Recognition of a lactose-specific IIa component by a helical minibinder

A histidine, able both to form hydrogen bonds and to lie against aromatic rings, stands on the helical surface of the lactose-specific IIa component of the phosphotransferase system (PTS) from Lactobacillales. The site around it combines methionines and isoleucines with polar and charged side chains. This protein is the target of a 74-residue minibinder. All structures and effects on binding described here are computed, not measured.

Target sequence: MELGISRDQLTTISMNVILHAGNARDLNMSALDMLAKSDKDYDEIKRKMDSARKEINQAHKLQTDMIQLEANDKEVPFSVLFIHAQDTLMTITSEVMMTEKIVTILKNLEE

Starting binder sequence: SIKEELKKLVINSAKLFLDLVEEYGGDEYKEPVDAAEKVIKKVKTDPKVSIYSLILFAKYIEYELFIFSFENIQ

The binder's third helix supplies most of the starting interface, running from Y52, beside the target's P77 loop, past target H60 to F70, beside target M97. Its second helix meets the target between K61 and D73. Each mutant is compared with the parent sequence, meaning the best design so far, and every edit is in the binder.

The first mutant carries G26N/Y52F/I67L, and the predicted outcome for binding is a decline. Without its hydroxyl, binder residue 52 still rests against target P77, F78 and I83 but cannot hydrogen-bond to the backbone of P77 and S79. Binder L67 keeps target M97 and loses T93, while loop residue 26 makes no lasting contact in either form. Either loss could matter, but the edits cannot be separated.

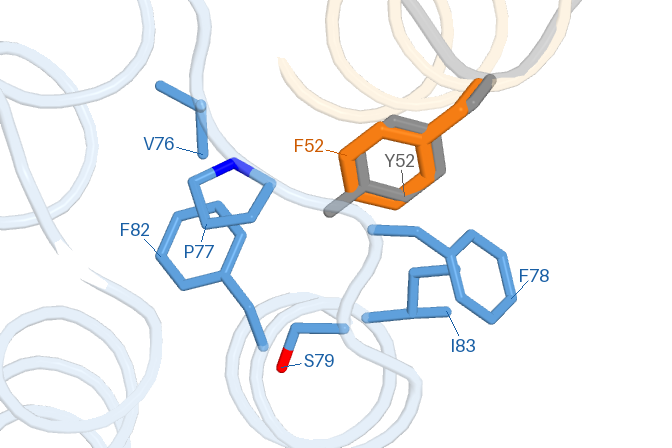
Y52F beside target P77, F78, S79 and I83, with the old side chain gray, the new one orange and target residues blue. Here and below, any dashes link polar atoms that lie close in one sampled model; the text counts only contacts that most of the models share.

Introduced into the parent sequence, E64P produces a loss in predicted binding. The glutamate hydrogen-bonds to target H60, which proline only grazes. Binder Y60 gains contact with that histidine, but binder Y63 loses target L89 and its hydrogen bond to T93. Proline lacks a backbone amide hydrogen and probably disturbs the third helix.

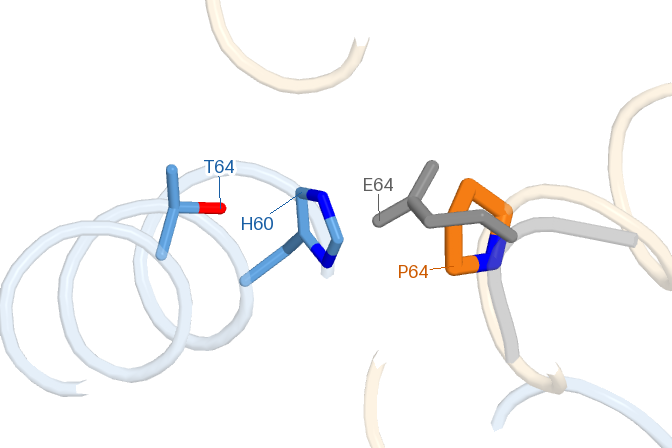
E64P with target H60 and T64.

Under E71D, the modelled interface becomes neither stronger nor weaker. The shorter acid keeps the salt bridge to target R53, leaves M97 and lies near the like charge of target E100. These changes at the end of the helix appear to cost little, and the parent sequence retains glutamate.

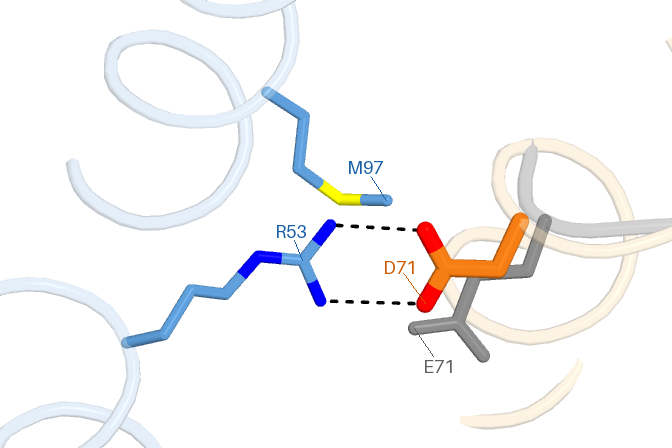
E71D with target R53 and M97.

Mutant F66M shows a gain in predicted affinity and becomes the parent sequence. Phenylalanine lies against target M90, T93, S94 and M97, and methionine keeps all but M97. The contacts alone do not explain the gain, though a flexible nonpolar chain may fit this helical surface more comfortably than a rigid ring.

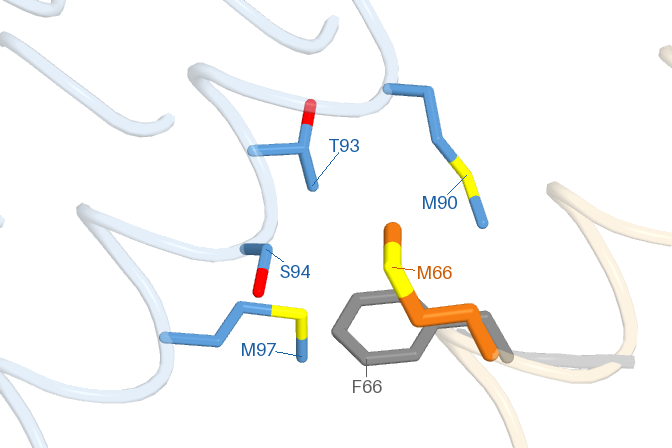
F66M with target M90, T93, S94 and M97.

The edit S53N pushes predicted binding downward. Serine and asparagine both touch target E70 and hydrogen-bond to it, so the contacts offer no explanation. The larger amide may be harder to accommodate.

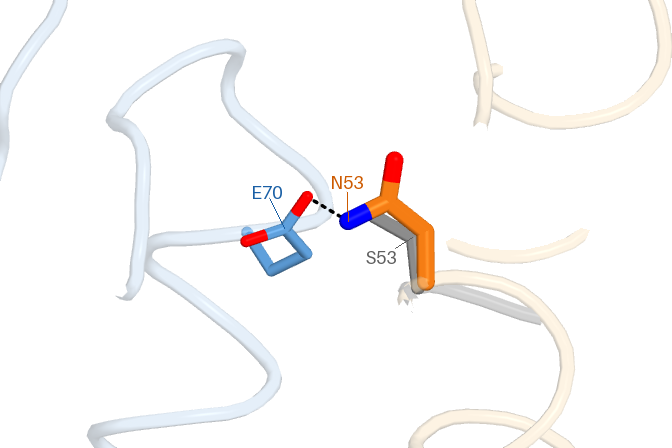
S53N with target E70.

The binder next receives K42G, and the computed outcome is a large decline. Lysine lies against target A71 and forms a salt bridge with D73. Glycine loses the bridge and scarcely reaches A71, and binder K38 also parts from target N72. Lost charge pairing is a likely cause, perhaps compounded by glycine's tendency to loosen a helix.

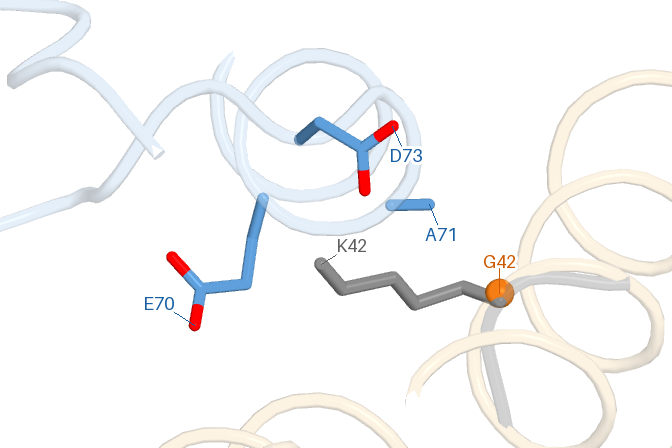
K42G with target E70, A71 and D73.

Placed in the parent sequence, Y63W/M66N/E71D produces a loss in expected binding. Tryptophan preserves the tyrosine's contacts, including the hydrogen bond to target T93, and adds target Q63. Asparagine, however, gives up target M90, T93 and S94 and only brushes M97, while binder D71 again pairs with target R53 near E100. Since E71D alone is neutral, the short polar residue at 66 is a plausible cause, although a cost from the bulkier tryptophan cannot be excluded.

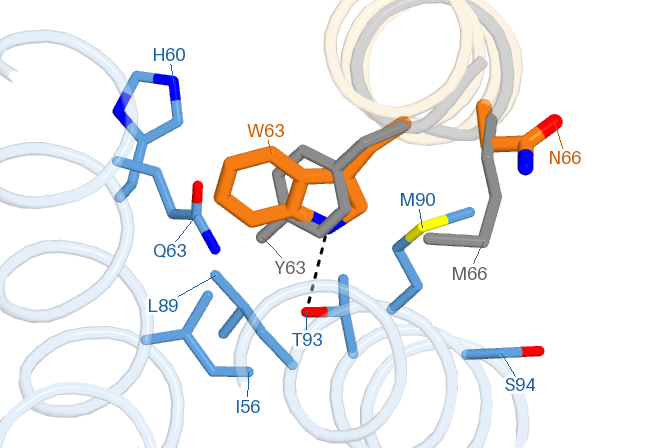
Y63W and M66N with target H60, Q63, L89, M90, T93 and S94.

Under Y60S/M66Y/E71I, the interface is predicted to become much weaker. Binder Y60 spans target Q63, T64 and I67 and hydrogen-bonds to T64, whereas serine reaches only I67. Isoleucine at 71 keeps target M97 but cannot pair with R53. Tyrosine at 66 adds a hydrogen bond to target S94 and trades T93 for M97. Removing a broad ring from the middle of the interface is probably costly, but its share of the loss is not isolated.

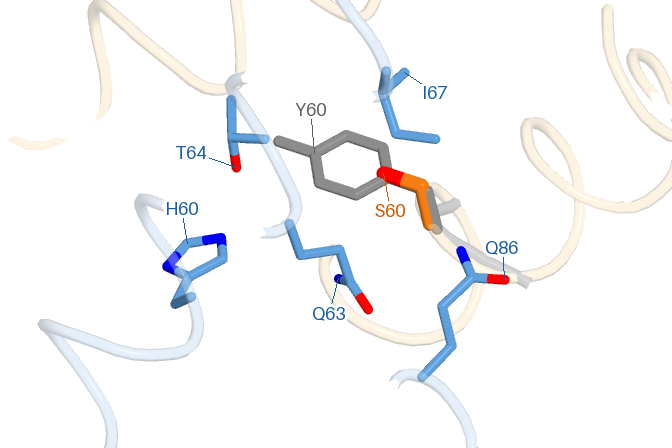
Y60S with target H60, Q63, T64 and I67.

Mutant S53T/F70Y shows a loss in computed affinity. Threonine keeps serine's interactions with target E70. Binder residue 70, previously against target M97 and M98, now meets M97, E100 and K101 and hydrogen-bonds to E100 instead of K101. Nearby, binder M66 exchanges target S94 for M97, and binder E71 leaves M97. Together with S53N, the result suggests limited room at position 53, without proving it.

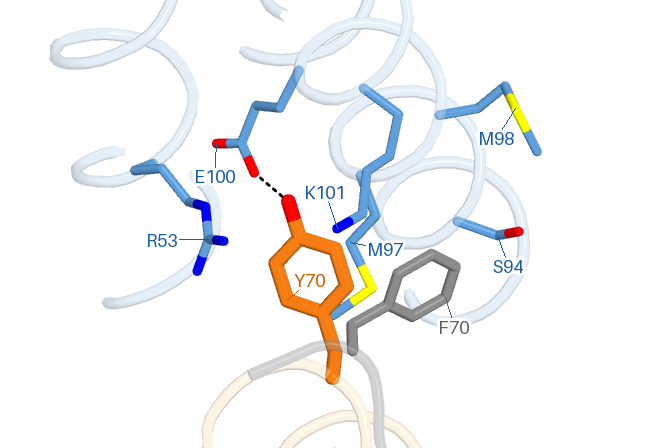
F70Y with target M97, M98, E100 and K101.

The pair L56I/F70Y pushes predicted binding upward, and both edits are carried forward. Isoleucine retains leucine's contact with target F82 and the backbone hydrogen bond to Q86, and also fits against target I67, E70 and Q86. Tyrosine keeps the phenylalanine's contacts and this time hydrogen-bonds to target S94. Branching nearer the backbone may let residue 56 fill its space better, but the tyrosine also sits differently than before, so neither edit takes sole credit.

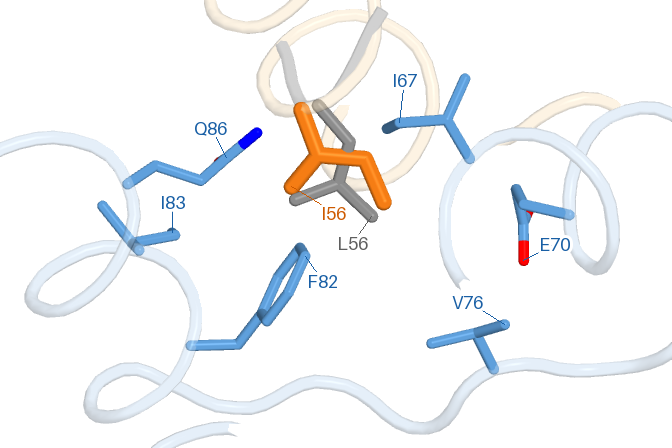
L56I with target I67, E70, F82 and Q86.

With Y52F/E62D made to the binder, the predicted outcome is essentially no change, and the parent sequence stands. Phenylalanine exchanges the hydrogen bonds to the target loop for wider contact that includes V76 and S79. The shortened acid at 62 nearly loses target M90, and binder Y70 shifts its hydrogen bonding from target S94 and K101 to E100. Gains and losses may roughly cancel.

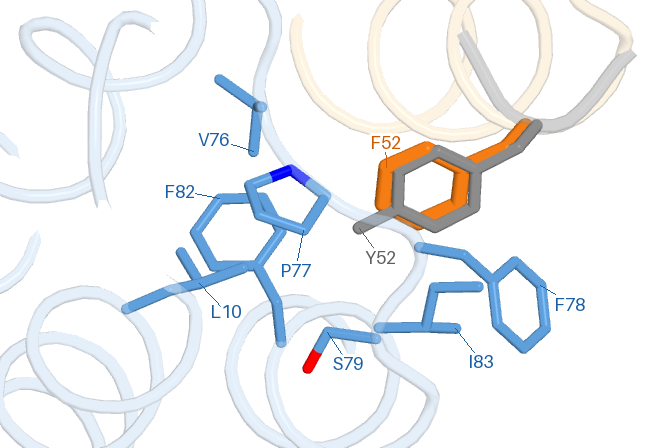
Y52F with target V76, P77, F78, S79 and I83.

Introduced into the parent sequence, E22K/A35V/Y52F produces a gain in modelled binding, and all three edits are kept. Valine adds target I67 to alanine's contact with Q68, and binder F52 again spreads along the target loop. Residue 22, in the first helix, has no persistent target contact before or after. Elsewhere, binder E31 is no longer near the like charge of target D65, and binder Y70 gains a hydrogen bond to target E100, while those from binder D34 to target Q68 and binder Y60 to target T64 disappear. Fuller nonpolar contact is a reasonable explanation, though it cannot be assigned to one edit.

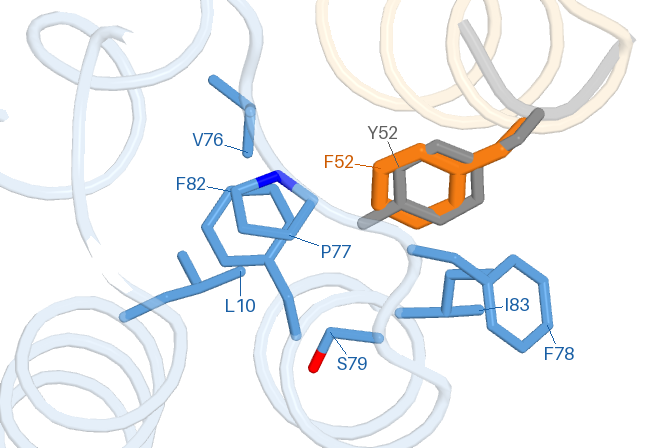
Y52F beside the target loop from V76 to S79, with F82 and I83.

Under E64N, the computed interface is about as strong as before, and the edit is not retained. Asparagine loses the hydrogen bond to target H60, while binder Y60 regains its bond to target T64. The bond to the histidine thus seems dispensable here, which supports the view that proline's earlier penalty comes from its effect on the helix.

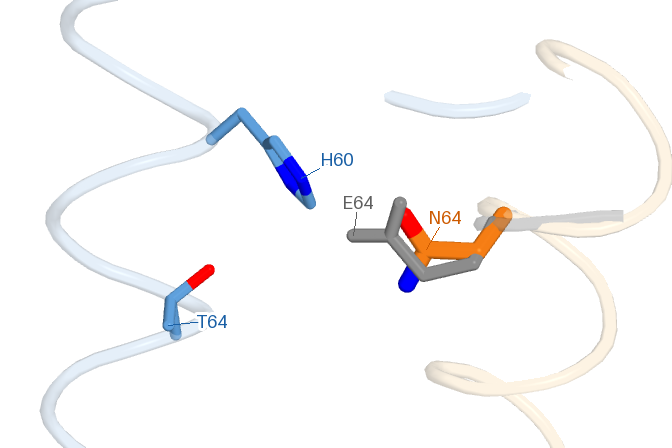
E64N with target H60 and T64.

Mutant E31Y/V35F/K42R shows a large loss in predicted affinity. Tyrosine at 31 forfeits the salt bridge to target K61 and the contact with T64. Phenylalanine at 35 extends to target A71, while arginine at 42 leaves A71, keeps the bridge to D73 and adds another to target E70. Binder I56 meanwhile loses target I67 and E70. The larger side chains may displace the neighboring helix, and the lost charge pair may also matter. Added contacts do not guarantee a better fit.

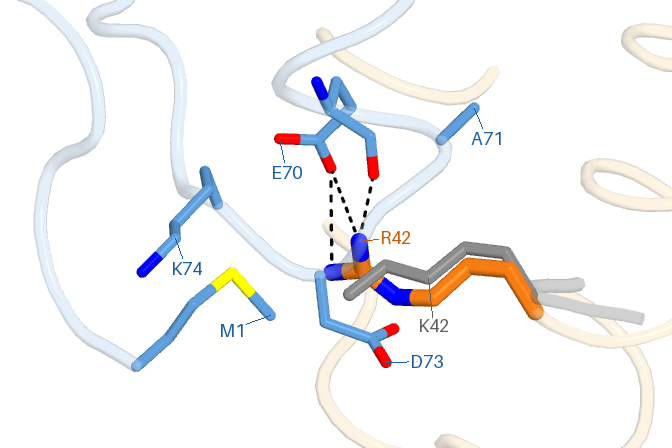
K42R with target M1, E70, A71 and D73.

The edit F57L pushes expected binding downward. The ring covers target I67, E70 and A71, but leucine falls short of A71. Binder E31, V35 and I56 also lose target T64, I67 and E70, respectively, although I56 gains target V76. Phenylalanine appears both to cover this patch and to support the packing around it.

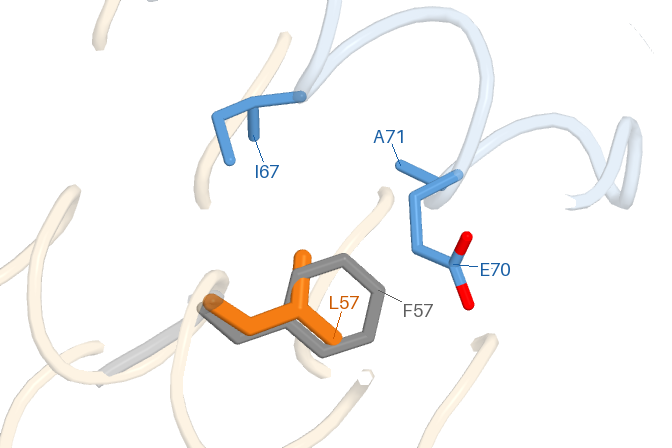
F57L with target I67, E70 and A71.

The binder is given E31V/I56R, and the predicted outcome is a decline. Valine cannot maintain the salt bridge to target K61. Arginine forms one with target E70 and touches V76 and F82, but leaves target I67, and binder F52 loses target V76, P77 and S79. A restored bridge from binder E71 to target R53 does not make up the difference. The long charged chain may crowd the loop, though its effect cannot be separated from that of E31V.

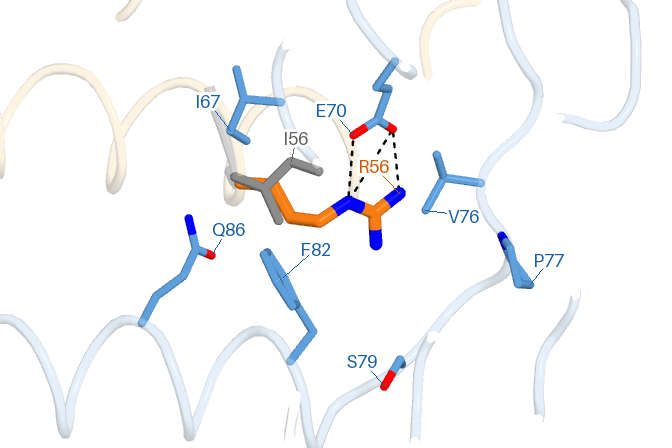
I56R with target I67, E70, V76, F82 and Q86.

The best design overall carries E22K/A35V/Y52F/L56I/F66M/F70Y. It is predicted to bind far better than the starting design, and its interface is modelled with confidence.

Final binder sequence: SIKEELKKLVINSAKLFLDLVKEYGGDEYKEPVDVAEKVIKKVKTDPKVSIFSLIIFAKYIEYELMIFSYENIQ

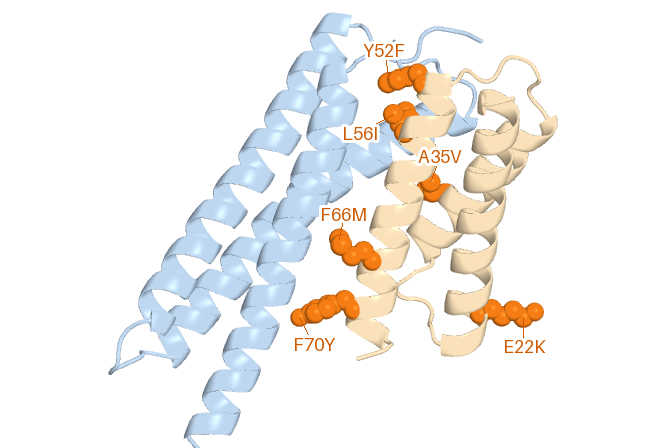
The whole final complex, with the target pale blue, the binder pale orange and side chains that differ from the start shown as orange spheres.

For this target, the predictions favor a helix with a closely fitted nonpolar face, flanked by charge pairs. Single edits give the clearest preferences: lysine over glycine at binder position 42, opposite target D73; a small serine at 53, against target E70; phenylalanine over leucine at 57, across target I67 and A71; and flexible methionine over phenylalanine at 66, against target M90 and T93.

With less certainty, combined edits favor an acid at binder position 31 for target K61, branched nonpolar residues at 35 and 56 around target I67, and an aromatic ring at 60 over target Q63 and T64. The best model also places rings at binder positions 52, 63 and 70, against the target's P77 loop, H60 and M97, respectively. Binder position 64 tolerates asparagine, and 71 tolerates aspartate.

The predictions disfavor proline at 64 and glycine at 42, both within binder helices, and larger side chains at 53. They also disfavor combinations that put short polar residues at 60 or 66, crowd the second helix with bulky groups, or bring arginine to 56, even when a new hydrogen bond or salt bridge results.